# Reading a nanobody interface on a cupin domain

The surface this nanobody covers combines the target's N-terminal tail, a proline-rich loop, several strands and the C-terminal end. Much of it is nonpolar, with scattered charges. The target is a Cupin_2 domain-containing protein from Hyphomicrobiales.

Target sequence: MPQFGRDDPSYDIADLRDYDLPPEAPALAQGLFRFNGINLRHCVIENGATDWLRHVDSDALFQVLDGELLVDLRLPDDAGIRNIVVKAGQVISIHAGVEHRTYSHGRAVLLVMDALAA

Starting nanobody: QVQLVETGGGSVQAGDSLTLSCAASERISSINILGWYRQVPGKEREPVAALNNGIKRTNYADSVEGRFTISRDNAKNTMYLRMSSLKPEDTAVYYCAAERVGIGEPPYTYWGQGTQVTVSS

Backbone model:
Amino acid sequence: MPQFGRDDPSYDIADLRDYDLPPEAPALAQGLFRFNGINLRHCVIENGATDWLRHVDSDALFQVLDGELLVDLRLPDDAGIRNIVVKAGQVISIHAGVEHRTYSHGRAVLLVMDALAA
Amino acid sequence: QVQLVETGGGSVQAGDSLTLSCAASERISSINILGWYRQVPGKEREPVAALNNGIKRTNYADSVEGRFTISRDNAKNTMYLRMSSLKPEDTAVYYCAAERVGIGEPPYTYWGQGTQVTVSS
């Protein structure tokens, strides 16, 4: 999508506090900035989950700002599922090619970074 | 798939006002970027105005700033372009567009079919 130029040539800023989920959506993502080939997204998950995902050419990084994020990794060769809890103040990087699913049993607020191309 | 339908196009005289509407099939409050674009035959589609929900910004092309206003009504699930002080050079097909992002998905843009605006001298 063609985009407009920046408001300020020196910086971009976004306010992450003025965003809530619609009542019927258990998760929402908003694109903030793209920098150095990285998509920066602000995401909220509330009692919901993503589908299982695998990114061939991109790591996925999740920074938990508030709440807890639950992450399931599907291990190779049918070796099962690893369950990880990522707490507020922690960051997880899921390497390219690793099949994963993220979810929350309450409200989780995240910054998400990846190099997925449009 | 998000469906977008533009309405409100037509023929007007220079100096007139016109408001375009874009009805969406999905809730526009959860769409990352909503925008209006226009195209004159033989030229590339150019940005006119956009609402960026992710960074809470409204942008206008230099050629329309001060004359056009983009807005939305979340309850009606509709985006608008109010065009005032229209000029013959505003004559084009106007498209609405929506960019969605998801957790772990590439950004994807949906386009409406377009509505013709013609401004006579």

Every structure here is predicted, and every effect comes from a computed assessment of the interface rather than an experiment. Numbering is sequential along each chain, not by an antibody scheme. Substitutions are always in the nanobody, whose binding loops are CDR1, CDR2 and CDR3. Each mutant is built on and compared with the best design so far, called the incumbent.

## CDR3 and the neighbouring loops

What does Val101Thr/Gly104Phe do in CDR3?

Result: It is predicted to impair binding. Val101 rests against target Ala29 and Gln30, while Gly104 grazes target Leu53, His55 and Leu116. Threonine adds polarity and phenylalanine may crowd the loop, but the mutant cannot be placed reliably, so both explanations are tentative.

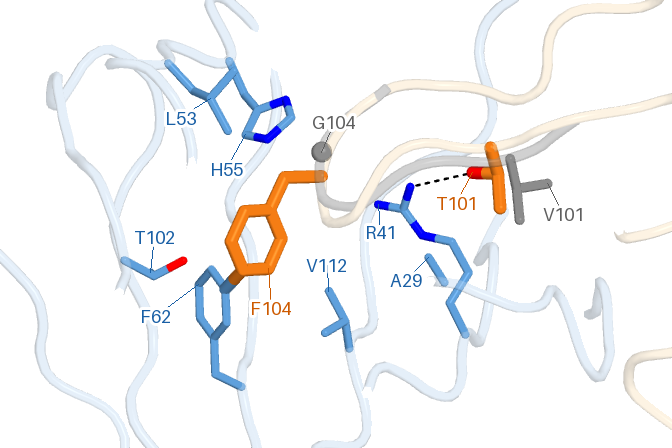
Gly104Phe and Val101Thr near target Ala29, Arg41, Leu53 and His55, with old side chains gray, new ones orange and target residues blue. Each close-up shows one of several predicted models, with close polar atoms joined by dashes; the discussion ignores those that don't recur across predictions.

How does Ile33Trp/Ile103Met, in CDR1 and CDR3, compare?

Result: Computed binding goes down. Ile33 touches target Met1, and Ile103 sits on a largely nonpolar patch of target Cys43, Ile45 and Thr50. Both replacements are hydrophobic, so shape may be the problem, although the mutant's position is uncertain.

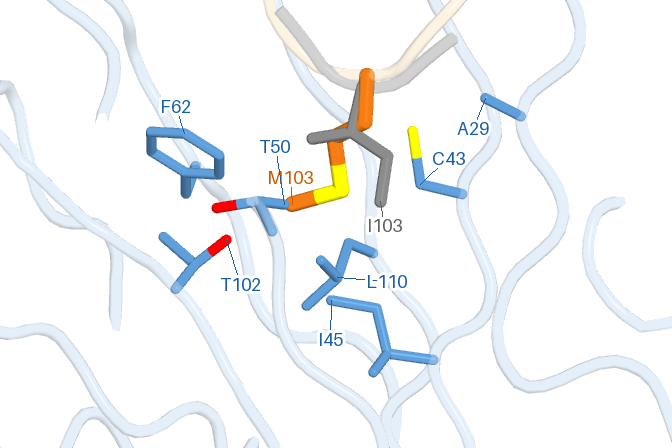
Ile103Met with target Cys43, Ile45 and Thr50.

What follows from Gly54Ser/Pro107Gly, in CDR2 and CDR3?

Result: The pair is predicted to be very damaging. Gly54 skims target Ala14 and Gln30 through Leu32, and Pro107 leans on target Ala118. No dependable pose emerges; serine may lack room, or losing proline may loosen CDR3.

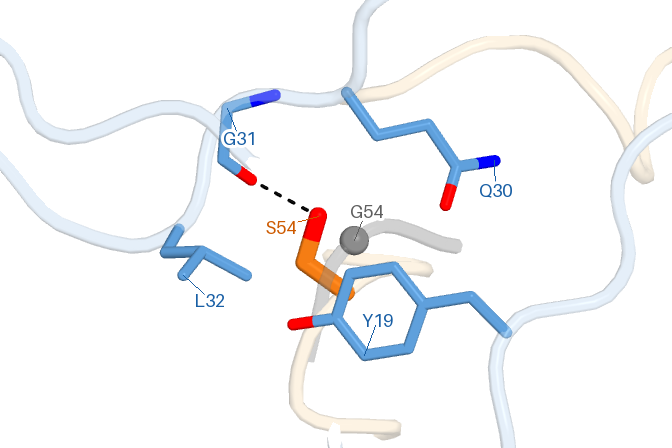
Gly54Ser beside target Gln30, Gly31 and Leu32.

What about Lys56Tyr/Asn59Arg, both in CDR2?

Result: This is predicted to be harmful. Lys56 only brushes target Asp18, whereas Asn59 contacts target Phe4 and hydrogen-bonds to Asp7. Arginine could complement that acid but may be too long here; the model is too unsure to say.

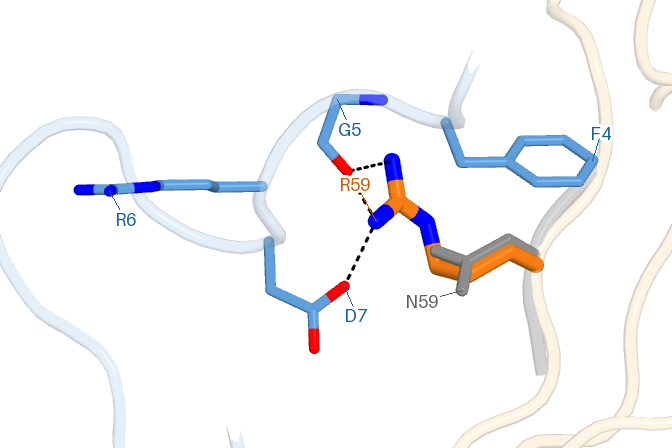
Asn59Arg near target Phe4 and Asp7.

How does CDR3 respond to Val101Lys/Glu105Asp?

Result: Computed binding falls sharply. The mutant has no trustworthy placement. In the incumbent, Glu105 hydrogen-bonds to target Arg41 through its backbone, which aspartate shares. Lysine brings a positive charge to Val101's site by target Ala29, plausibly a poor match so near Arg41.

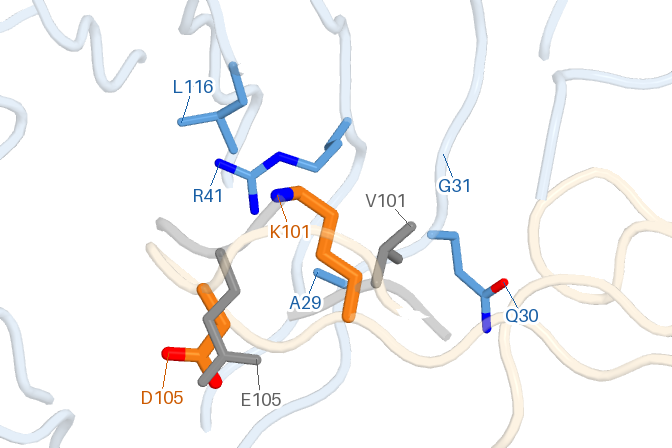
Val101Lys and Glu105Asp with target Ala29, Gln30 and Arg41.

What is the effect of Gly54Val/Ala97Pro, in CDR2 and at the base of CDR3?

Result: It is predicted to be damaging. Valine adds bulk where Gly54 lies close to target Gly31, and proline may distort the backbone where Ala97 meets target Met1. The docking is uncertain, but both mutants that give position 54 a side chain fare poorly.

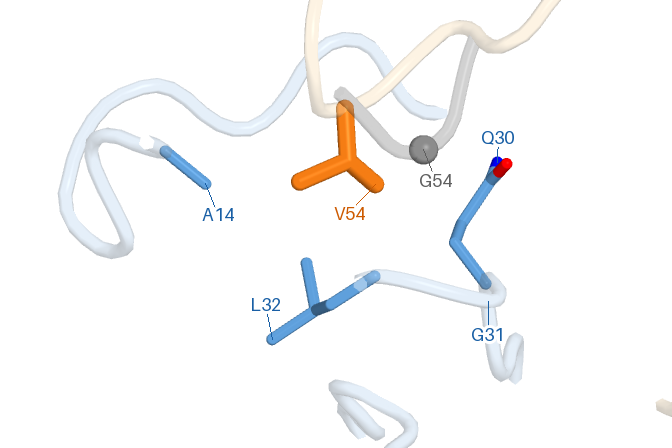
Gly54Val near target Ala14, Gly31 and Leu32.

Where does Arg57Lys/Ile103Pro, in CDR2 and CDR3, leave the design?

Result: Predicted binding declines. Arg57 forms a salt bridge with target Asp7, and lysine keeps the charge with less reach. Proline probably covers less of the target's Cys43 and Ile45 than isoleucine does. Without a reliable structure, neither idea can be checked.

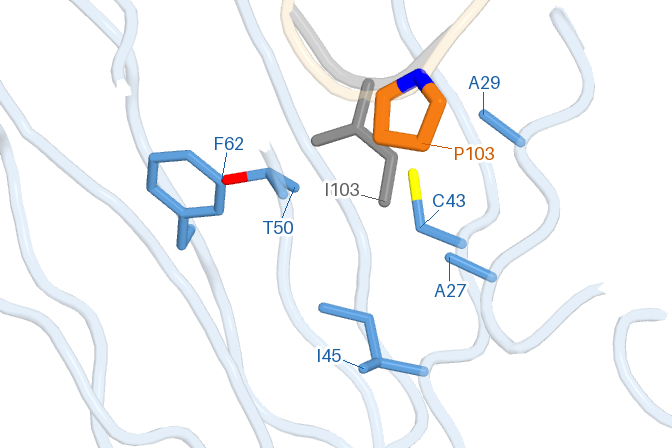
Ile103Pro with target Cys43, Ile45 and Thr50.

What happens with Gly102Pro/Thr109Phe in CDR3?

Result: The pair is predicted to improve binding, and this mutant replaces the starting design as incumbent. Pro102 keeps glycine's backbone hydrogen bond to target Arg41 and may stiffen the loop in a useful shape. Position 109 shifts its contact from target Met1 to Ala118. Either substitution could be responsible.

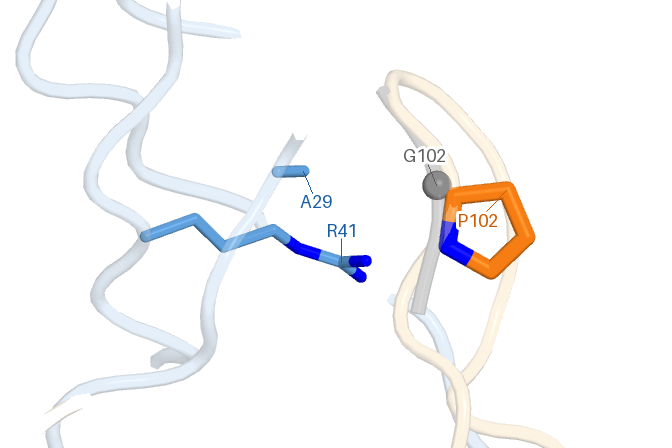
Gly102Pro beside target Ala29 and Arg41.

## The target's proline-rich loop and nearby strands

What does Arg27Lys/Ile55Leu do in CDR1 and CDR2?

Result: It is predicted to be tolerated, with about the same binding, and the incumbent stays. Lys27 loses arginine's salt bridge to target Glu24 and merely grazes Pro23. Leu55 keeps target Leu32 while trading Gly5 for Ala14. That salt bridge may matter little, unless the two substitutions offset each other.

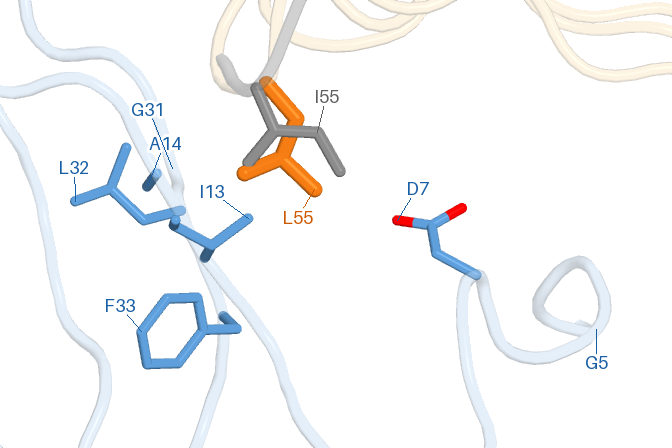
Ile55Leu among target Gly5, Ala14 and Leu32.

And Ser30Tyr/Glu105Gly, in CDR1 and CDR3?

Result: Computed binding goes up, and both substitutions carry forward. Ser30 hardly reaches target Leu28, but Tyr30 spreads across target Pro22, Ala25, Pro26 and Leu28, and the neighbouring Ser29 now meets Pro22. Aromatic rings suit such proline-rich surfaces. Gly105 retains the backbone bond to target Arg41, and its own contribution cannot be separated.

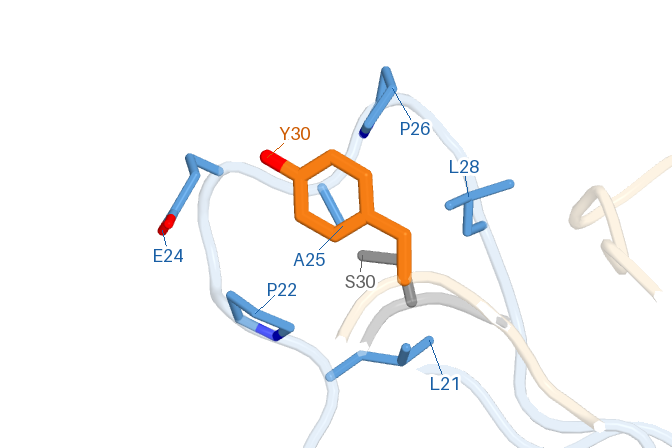
Ser30Tyr with target Pro22, Ala25, Pro26 and Leu28.

How does Arg100Leu/Phe109Asp fare in CDR3?

Result: It is predicted to impair binding. Arg100 lies against target Leu28, whereas the shorter leucine makes no lasting contact. Asp109 gives up target Ala118 but keeps Met1 and hydrogen-bonds to its backbone. Elsewhere, the nanobody's Asn53 loses its hydrogen bond to target Asp20, so the cost may be spread out.

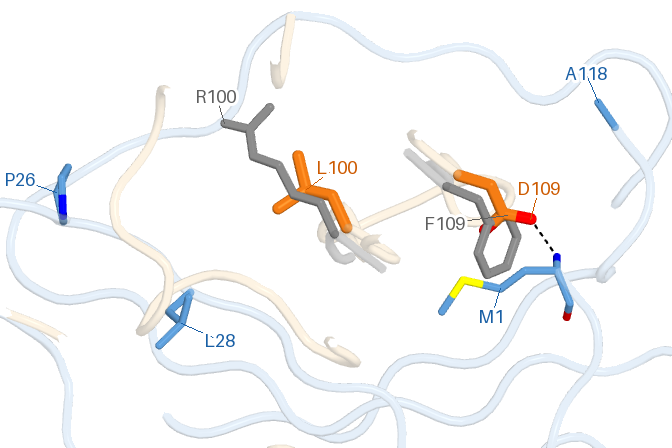
Phe109Asp and Arg100Leu with target Met1, Leu28 and Ala118.

What comes of Val101Thr/Gly104His in the same loop?

Result: This is predicted to be harmful. Thr101 preserves valine's contacts with target Ala29 and Arg41 but loses Gly31. His104 settles against target Thr50, Leu53, His55 and Phe62, which glycine at most skims. Meanwhile Ile103 loses target Thr50 and Pro107 loses target Ala118, suggesting that the added bulk displaces CDR3.

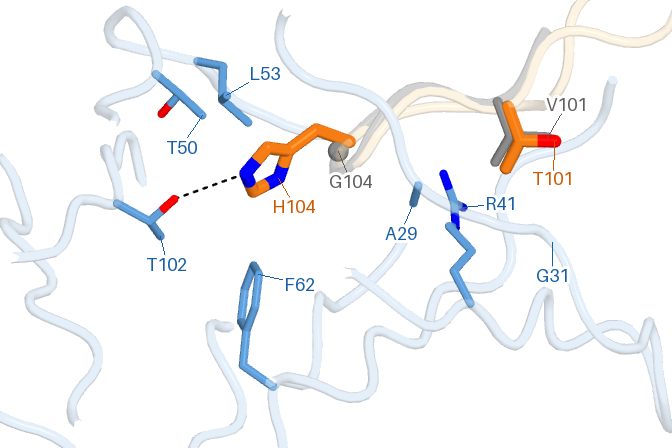
Val101Thr and Gly104His near target Ala29, Arg41, Leu53 and Phe62.

What does Ser29Asp/Tyr30Ala do in CDR1?

Result: Computed binding drops. Asp29 touches target Pro22 just as serine does, but Ala30 only brushes Pro22 and Leu28, leaving most of the tyrosine's patch uncovered. Arg27 also loses its salt bridge with target Glu24. This supports a role for the ring, though aspartate may contribute to the decline.

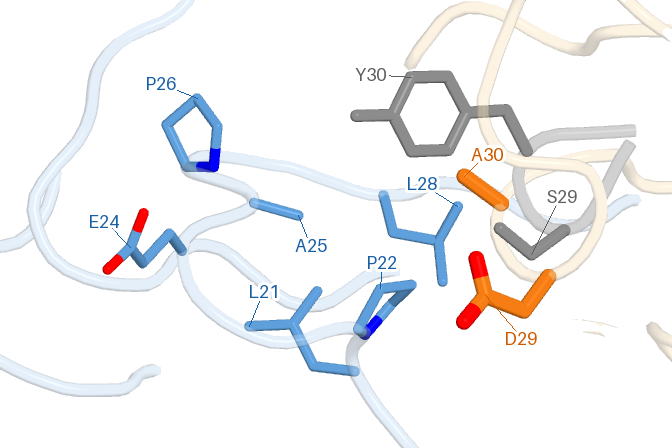
Tyr30Ala and Ser29Asp along target Pro22, Ala25, Pro26 and Leu28.

How does Ile33Val/Ile103Thr, in CDR1 and CDR3, compare?

Result: The pair is predicted to be severely damaging. Val33 gains a contact with target Met1 that the incumbent's Ile33 lacks. Thr103 keeps target Ala27, Leu28 and Thr50, but loses Cys43, Ile45 and the backbone hydrogen bond to Ala27. A smaller, polar residue probably fills this hydrophobic site poorly.

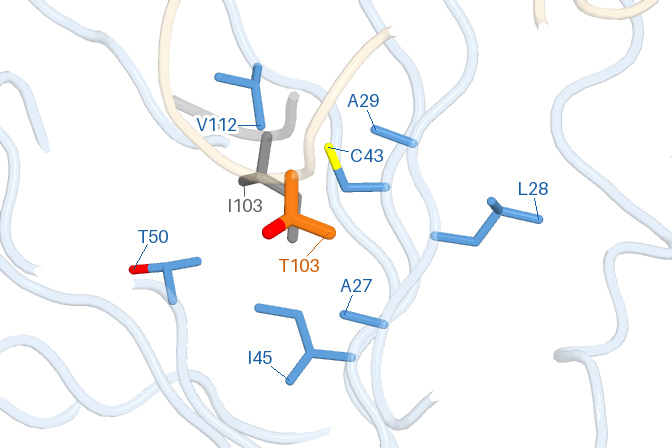
Ile103Thr with target Ala27, Leu28, Cys43, Ile45 and Thr50.

## The target's N-terminus and the surface around His55

What is the effect of Tyr108Lys/Phe109Asp in CDR3?

Result: It is predicted to be advantageous, and the mutant becomes the incumbent. Neither tyrosine nor lysine at 108 holds a steady target contact. Asp109 again exchanges target Ala118 for a hydrogen bond to the backbone of Met1, and Ile33 and Ala97 gain contacts with that methionine. An acid plausibly suits the target's amino terminus. Because Phe109Asp also appears in a weaker mutant, its partner substitution seems to matter: Arg100Leu may be costly, Tyr108Lys helpful, or both.

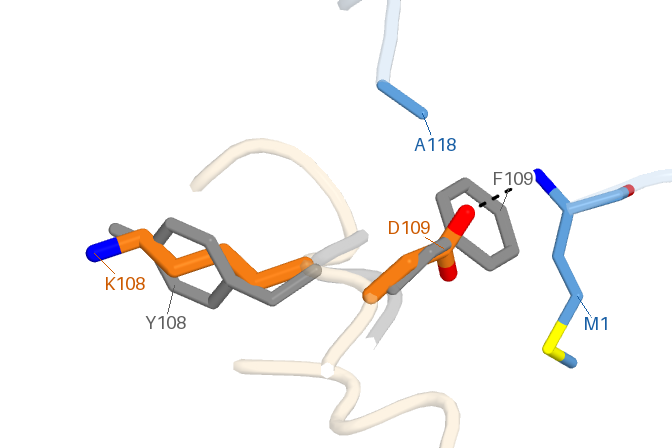
Phe109Asp and Tyr108Lys with target Met1 and Ala118.

What about Ser29Val/Gly104Ser, in CDR1 and CDR3?

Result: Computed binding goes down steeply. Val29 makes closer contact with target Pro22, and Ser104 replaces glycine's backbone bond to target His55 with hydrogen bonds to His55 and Asp114. Yet Tyr30 loses target Pro26, and Asn53 and Lys56 both release target Asp20. The local gains may come at the expense of the overall fit.

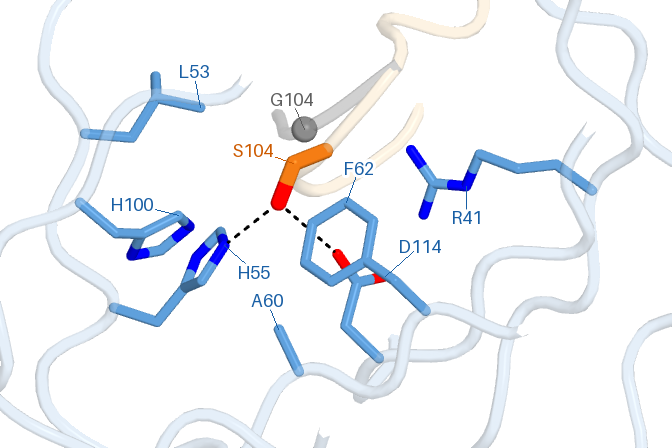
Gly104Ser near target Arg41, His55 and Asp114.

What does Asn32Tyr/Gly104Arg do in CDR1 and CDR3?

Result: It is predicted to impair binding greatly. Asn32 contacts target Gln30 and bonds to the backbone of Gly31; tyrosine shifts these interactions to Gly31 and Leu32. Arg104 loses the His55 bond but reaches target Leu53 and Phe62 and forms a salt bridge with Asp114. Tyr30 slips off target Ala25 and Pro26, again suggesting that new bulk disturbs distant contacts.

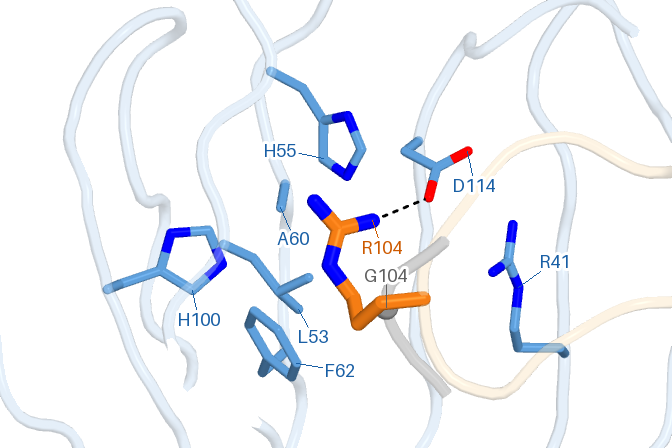
Gly104Arg with target Leu53, His55, Phe62 and Asp114.

## The interface as a whole

The best design is the Tyr108Lys/Phe109Asp mutant, which differs from the start by Ser30Tyr/Gly102Pro/Glu105Gly/Tyr108Lys/Thr109Asp. It is predicted to bind far better than the starting nanobody, with moderate confidence in the modelled interface.

Final nanobody: QVQLVETGGGSVQAGDSLTLSCAASERISYINILGWYRQVPGKEREPVAALNNGIKRTNYADSVEGRFTISRDNAKNTMYLRMSSLKPEDTAVYYCAAERVPIGGPPKDYWGQGTQVTVSS

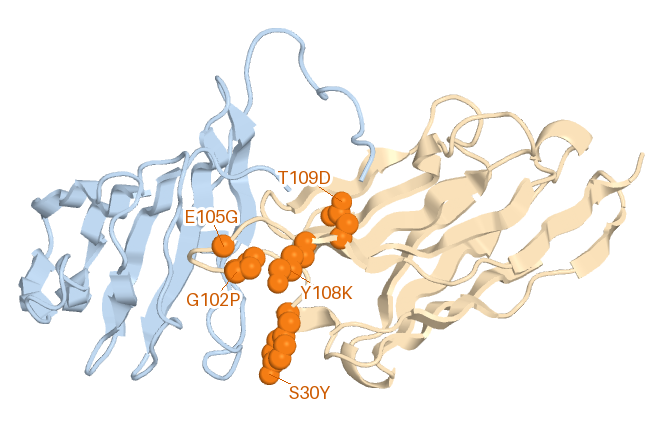
The final complex, with the target pale blue, the nanobody pale orange and side chains that differ from the start as orange spheres.

Since substitutions come in pairs, preferences at single positions remain inferences. The predictions favor an aromatic ring at nanobody position 30 over the target's proline-rich loop, and isoleucine at 103 against target Cys43 and Ile45. Around 103, they favor Val101, Pro102, Gly104 and Gly105, whose backbones hydrogen-bond to target Ala29, Arg41 and His55.

At the target's N-terminal tail, the favored design pairs Asp109 with Lys108, holds Met1 and Pro2 with framework Tyr37 and Trp111, and meets Asp7 with Arg57 and Asn59. It also keeps Arg100 on target Leu28, a hydrophobic residue at 55 on target Leu32, and Asn53 and Lys56 on target Asp20.

The predictions argue against side chains at nanobody glycines 54 and 104, against threonine or lysine at 101, and against methionine, proline or threonine at 103. Above all, they disfavor gaining a local contact at the cost of the fit across the other loops.